Biochemist: Our target is NrdH, a glutaredoxin-like protein from Microbacterium, and our binder is a nanobody, numbered sequentially rather than by an antibody scheme.

The target sequence is: MSLPSHLTAPPSGDITVWTKPSCVQCTAVKRRLTEAGVPFTERDLTAEEHESDLEYFRKLGYRSAPITAHGAVAVPGFVPAEIDRIIAAWRAEKDAEVGA

The starting nanobody is: QVQLQESGGGLVQAGGSLRLSCAASGNISSINFVGWYRQAPGKEREFVAGIYGGETDYADSVKGRFTISRDNAKNTVYLQMNSLKPEDTAVYYCAASDDDGLSDYWGQGTQVTVSS

A model of the two together, with the target as the first chain:
């Protein structure tokens, strides 16, 4: 199974928040990332250009937004502990990239 | 099939307190996220506080002043707002999602006005 476009280019180092219109939990996820100083790309999971991404997530059992993705890890919904794990992993990657 | 009803809004002086209530009815067994949002005139709606399972989260602008809590016996979520400031003036909305985020529900909103 090929990875969705956000997981293949560029898969590491970036966080994607998949959203939908009028999404109750999406704002909560984005705020936690923004307050942590963690950059992310927001993508509309309902857009035509992301039909293959939606299909991929549905095969994994994820039915709707928000989905927070970092590399091969994806968290459905607003689960603060899981978002914090993604934040920590992102920071660890950035520390390793900068450390010389 | 879920209805959310906010109450507890009103006019309060700066430094005062209010407690908002969000009573849920209908097929609520699948609801796993409840949050409070607010919208000031001319601004976009913003997240204030949320509770998912037993975990809570708050916008930085309200941390230490606002507390979200849940009473499962009454199917009600509360927002205790202390040390209120004029910038907290907004319409406050209760919102909820089911386990998979398939259905989102919004209340009609309750006005909070904080006078100086």
């Amino acid at each position: 199974m090929s990875l969705p476009s956000h997981l293949t280019a560029p898969p590491s180092g970036d966080i994607t928040v998949w959203t939908k219109p009028s999404c109750v939990q999406c704002t909560a996820v984005k705020r936690r990332l923004t307050e942590a100083g963690v950059p992310f790309t927001e993508r509309d999971l309902t857009a035509e250009e992301h039909e293959s991404d939606l299909e991929y997530f549905r095969k994994l059992g994820y039915r709707s937004a928000p989905i927070t993705a970092h590399g091969a890890v994806a968290v459905p919904g607003f689960v603060p502990a899981e978002i914090d794990r993604i934040i920590a992993a992102w920071r660890a990657e950035k520390d390793a990239e900068v450390g010389a | 099939q879920v209805q959310l009803q906010e109450s507890g809004g009103g006019l309060v002086q700066a430094g005062g307190s209010l407690r908002l209530s969000c009573a849920a009815s209908g097929n609520i067994s699948s609801i796993n996220f409840v949050g409070w949002y607010r919208q000031a005139p001319g601004k976009e709606r913003e997240f204030v506080a949320g509770i998912y399972g037993g975990e809570t989260d708050y916008a930085d602008s309200v941390k230490g002043r606002f507390t979200i809590s849940r009473d499962n016996a009454k199917n009600t979520v509360y927002l205790q707002m202390n040390s209120l400031k004029p910038e907290d003036t907004a319409v406050y909305y209760c919102a909820a999602s089911d386990d998979d985020g398939l259905s989102d529900y919004w209340g009609q909103g309750t006005q909070v006005t904080v006078s100086s």

What does the site look like?

Structural biologist: Every structure and binding outcome here comes from computation rather than experiment. The target offers nonpolar surface at V24, A28, F78 and P80, polar Q25 and T27, acidic E35, and positive charges at K20, R31, R32 and R63.

Biochemist: The first step mutates the nanobody's CDR3 with A96V. What happens?

Structural biologist: It is predicted to be beneficial and becomes the working design. Alanine and valine both only graze target V24, but binder W106 gains a hydrogen bond to the backbone of target S22. The branched side chain may help indirectly by adjusting the base of the loop.

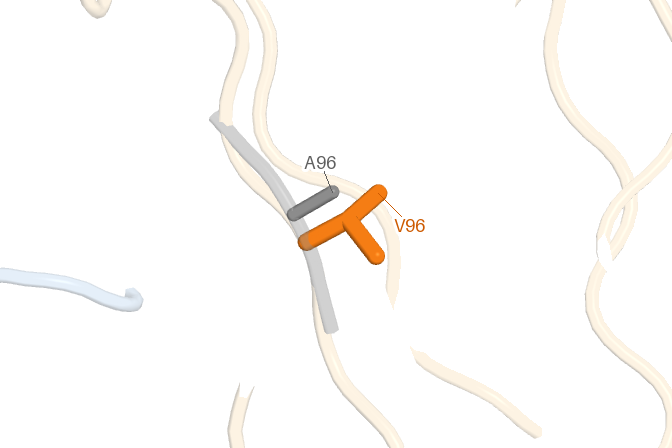
A96V is shown with the old side chain gray and the new one orange; target residues, otherwise blue, are too distant to be drawn. Each close-up shows one of several predicted models, with close polar atoms joined by dashes; the description keeps to bonds found in a majority of the models.

Biochemist: What about Y58D, in CDR2?

Structural biologist: It is predicted to be neutral, so Y58 stays. Either residue lies at the fringe of target R31 and E35, and the aspartate forms no salt bridge. Binder F33 picks up contact with target A28, without an evident benefit.

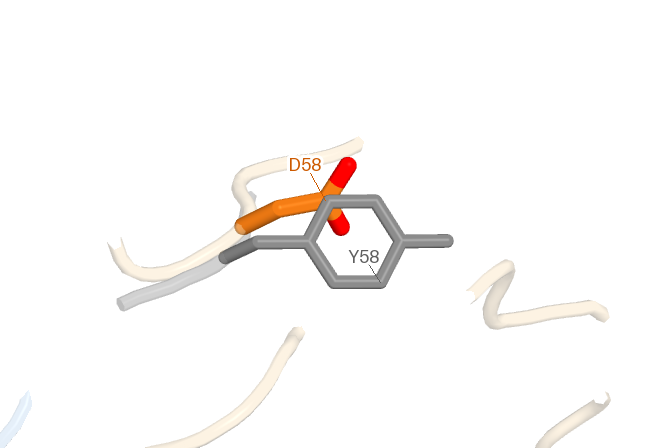
Y58D is shown with no target residue near enough to draw.

Biochemist: And D57N/Y58I/D99Y, across CDR2 and CDR3?

Structural biologist: That ranks far lower and is dropped. In the working design, D57 forms salt bridges with target R31 and R32, Y58 is peripheral, and D99 hydrogen-bonds through its backbone to target R63. The variant cannot be placed reliably. Losing charge beside the arginines is a plausible cause, but no mutation is isolated.

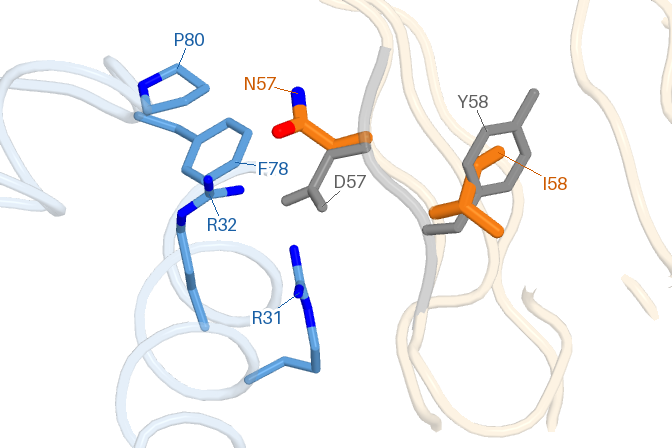
D57N/Y58I is overlaid on the earlier design's pose, with target R31, R32, F78 and P80.

Biochemist: How does D57E/V96D/D100L fare?

Structural biologist: It is predicted to be very damaging, with no trustworthy binding mode. It lengthens the acid facing target R31 and R32, puts a charge where valine helps, and removes D100's salt bridge to target R63. Any of these could contribute.

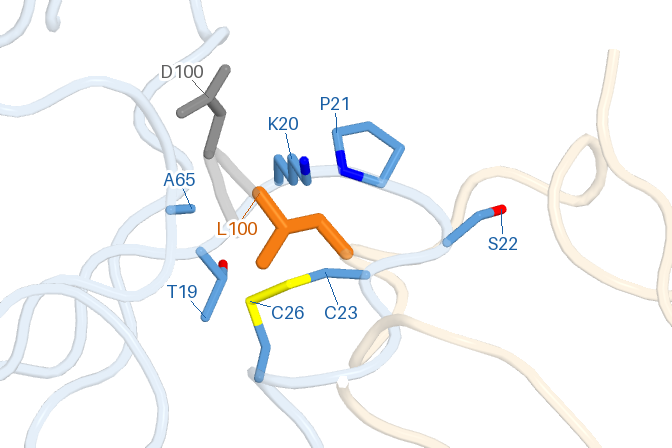
D100L is overlaid on the earlier design's pose, near target residues including K20, S22, C23 and A65.

Biochemist: What does A59P do in CDR2?

Structural biologist: Predicted affinity decreases, so A59 remains. Alanine only brushes target R31 and E35, whereas proline rests against R31. That added contact doesn't explain the loss; perhaps proline's ring constrains the backbone unfavorably.

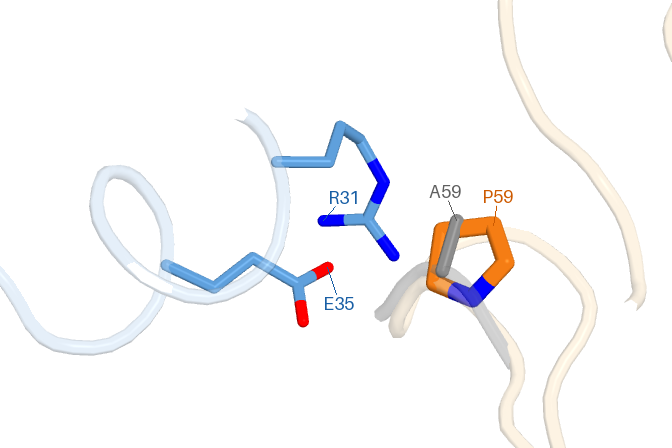
A59P is shown beside target R31 and E35.

Biochemist: Suppose CDR2 takes Y52L/D57Q/Y58D.

Structural biologist: It ranks much lower, and its placement is uncertain. The mutations replace the ring lying against target F78 and V79 and neutralize the acid paired with target R31 and R32. Since Y58D alone is tolerated, suspicion falls on the other two, or on the combination.

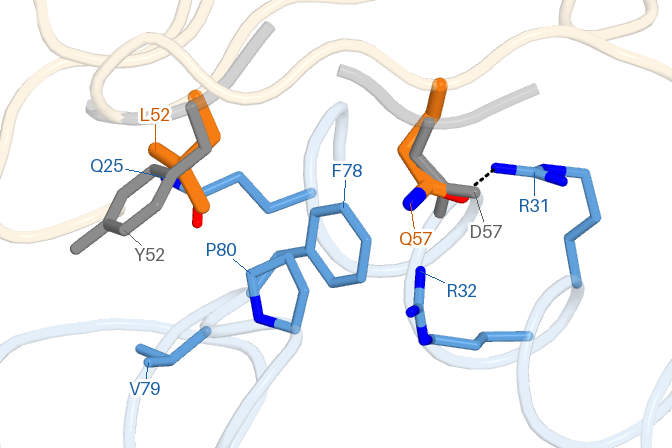
Y52L/D57Q is shown with target Q25, R31, R32, F78, V79 and P80.

Biochemist: And Y52V by itself?

Structural biologist: Predicted affinity increases, and it joins A96V in the working design. Tyrosine contacts target F78 and V79, while valine meets F78 and P80. A compact hydrophobic group may fit this patch better. The gain comes even though binder D100 loses its packing and salt bridge with target R63.

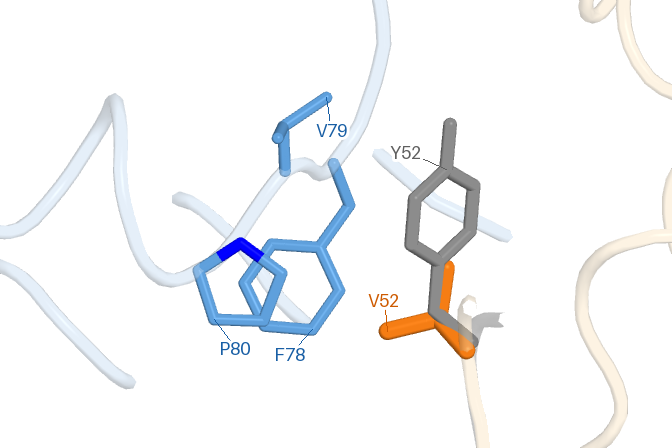
Y52V is shown with target F78, V79 and P80.

Biochemist: What comes of E55F, in the same loop?

Structural biologist: It is predicted to be deleterious and is set aside. Glutamate scarcely reaches target P80, while phenylalanine lies against both P80 and R32. Extra packing evidently isn't enough, possibly because it costs a negative charge near the target's arginines.

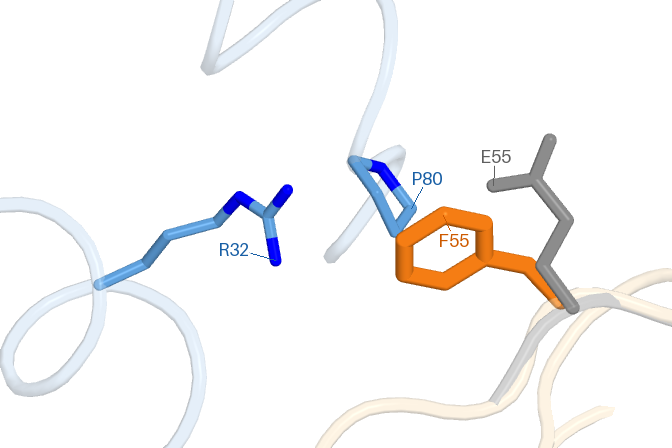
E55F is shown beside target R32 and P80.

Biochemist: Back in CDR3, how about S97D?

Structural biologist: Predicted affinity decreases sharply. Serine sits against target Q25, and the variant has no dependable pose. My inference is that this spot cannot accommodate a larger, charged group that is costly to strip of water.

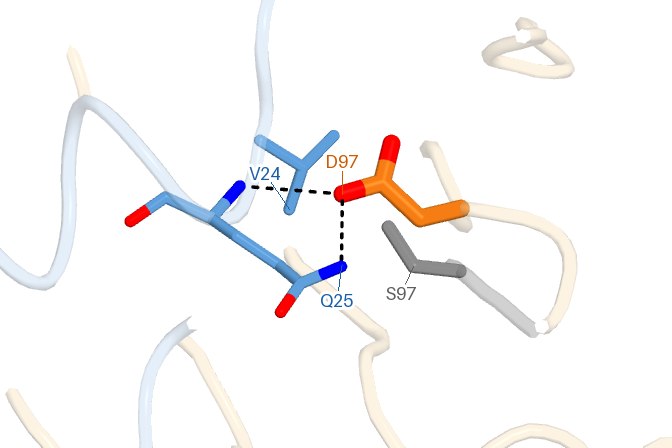
S97D is shown with target V24 and Q25.

Biochemist: What is the outcome for D100N?

Structural biologist: It is predicted to be tolerated, with no gain to carry forward. D100 now has no persistent target contact, and asparagine merely skims target S64. Binder F47 loses its packing with target T27, apparently at little cost.

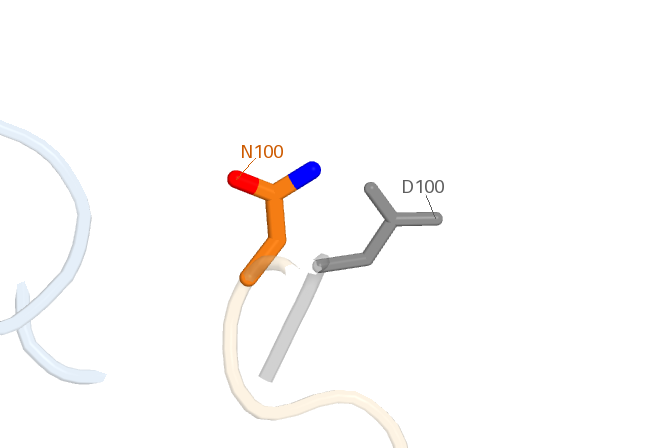
D100N is shown with no target residue within drawing range.

Biochemist: And D100T?

Structural biologist: It ranks about level with the working design, which keeps D100. Threonine also just reaches target S64, and the same F47 contact disappears. In this background, the charge at binder position 100 seems dispensable.

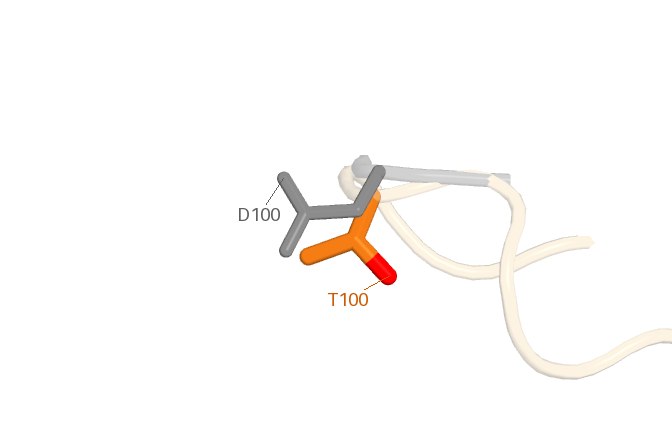
D100T is shown without target residues, none being close enough.

Biochemist: What happens in CDR1 with F33S?

Structural biologist: That is predicted to be strongly deleterious. Phenylalanine spans target V24, Q25 and F78, and with serine no convincing complex emerges. A small hydroxyl side chain presumably cannot replace the ring's broad nonpolar surface.

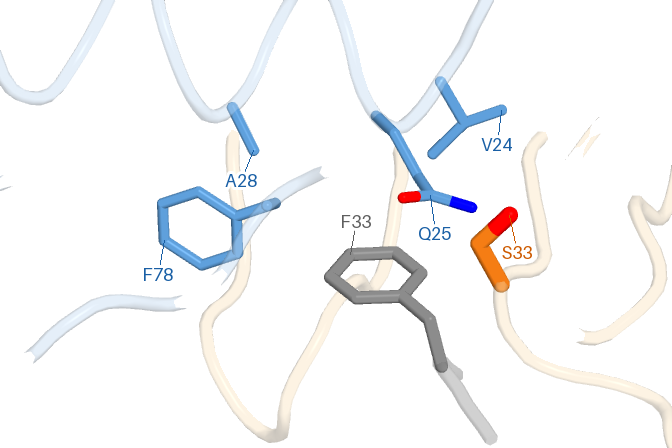
F33S is shown with target V24, Q25, A28 and F78.

Biochemist: Where does D57Q/A59D/D98T land?

Structural biologist: It ranks far lower, with no reliable pose to inspect. Binder A59 and D98 make only glancing contacts beforehand, whereas D57 pairs with target R31 and R32 and leans on F78. That makes D57Q the likeliest culprit, though this step cannot separate the three.

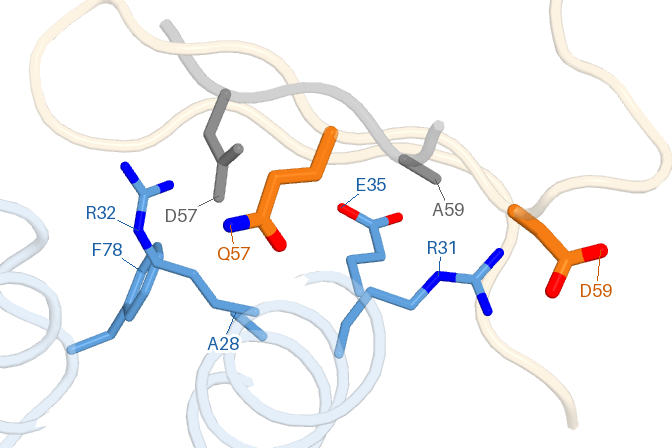
D57Q/A59D is shown with target A28, R31, R32, E35 and F78.

Biochemist: How about D104W, in CDR3?

Structural biologist: It is predicted to be severely damaging. Aspartate forms a salt bridge with target K20, and both touches target V24 and hydrogen-bonds to its backbone. The variant's position is unresolved, but tryptophan lacks the carboxylate and is probably too bulky here.

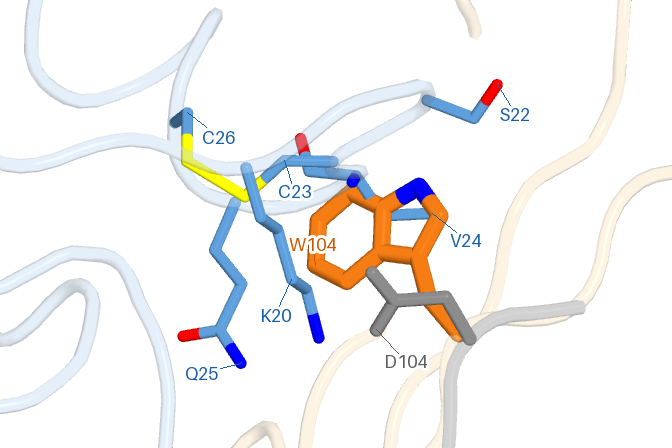
D104W is overlaid on the earlier design's pose, with target K20 and S22 through C26.

Biochemist: And D99S/L102E/Y105R, all in that loop?

Structural biologist: The combination is predicted to be advantageous, and all three enter the working design. Leucine lies against target R63; glutamate keeps that contact and adds a salt bridge. Binder D99 has no stable partner, while S99 lightly touches target Q25 and G77. Position 105 only grazes target V24 either way.

Nearby, binder S97 gains packing with target V24, and both S97 and the backbone of D98 gain hydrogen bonds to target Q25. The new charge pair is an appealing explanation, but the loop may also settle better, so the credit belongs to the set.

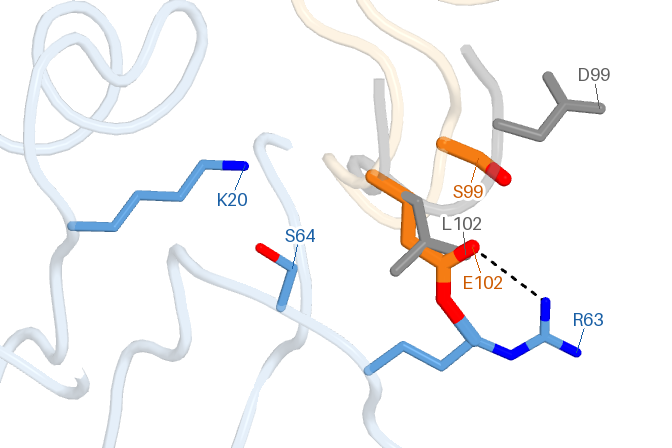
D99S/L102E is shown with target K20, R63 and S64.

Biochemist: What does D57E do alone?

Structural biologist: Predicted affinity decreases greatly, so D57 is retained. Glutamate preserves the salt bridge to target R32 and the contact with F78, but loses the bridge to R31. Binder Y37 also loses its packing with target T27. Since the charge is unchanged, aspartate's shorter reach appears to matter.

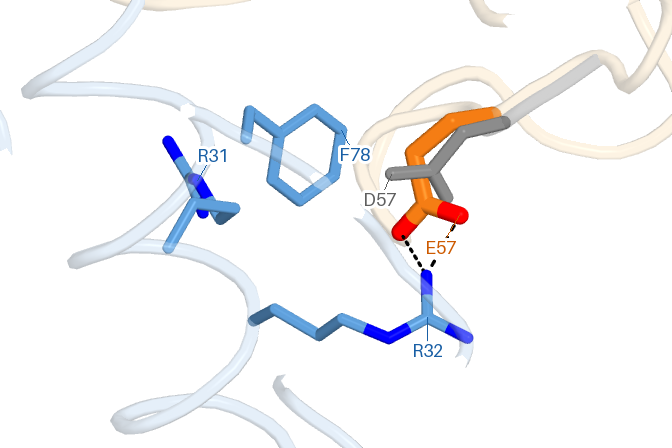
D57E is shown with target R31, R32 and F78.

Biochemist: Which design comes out best overall?

Structural biologist: The one carrying Y52V/A96V/D99S/L102E/Y105R. It ranks far higher than the start, and its interface is predicted with confidence.

Its sequence is: QVQLQESGGGLVQAGGSLRLSCAASGNISSINFVGWYRQAPGKEREFVAGIVGGETDYADSVKGRFTISRDNAKNTVYLQMNSLKPEDTAVYYCAVSDSDGESDRWGQGTQVTVSS

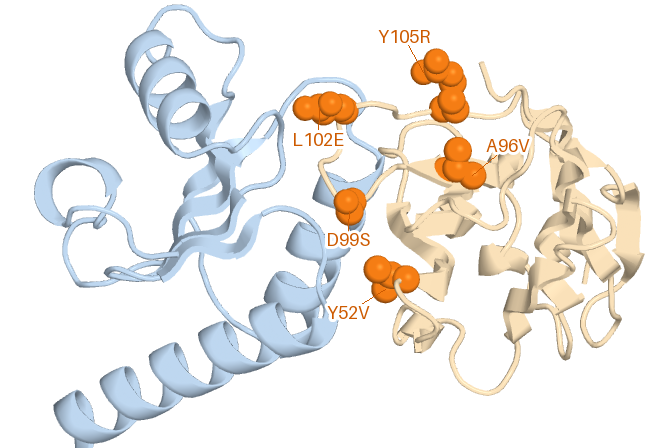
The whole final complex shows the target in pale blue and the binder in pale orange, with side chains that differ from the start as orange spheres.

Biochemist: So what does this target want from a binder?

Structural biologist: The predictions favor nonpolar packing flanked by well-placed acids. Binder F33 supplies an aromatic ring over target V24, Q25, A28 and F78, while compact V52 meets F78 and P80. The binder's framework aromatics Y37, F47 and W106 extend that surface, although no step tests them.

For the target's positive charges, the predictions favor aspartate at binder position 57 facing R31 and R32, and at 104 facing K20. Glutamate at 102 pairs with target R63, though it is supported only together with S99 and R105. They also favor small, uncharged serine at binder position 97, beside target Q25, and valine at 96.

The changes to avoid in the binder are lengthening D57, and probably neutralizing it, trading F33 for a small polar residue, putting an acid at 97, or replacing D104 with a bulky ring. Proline at 59 and phenylalanine at 55 add contact yet lower predicted affinity, whereas peripheral positions 58 and 100 tolerate the single mutations tried.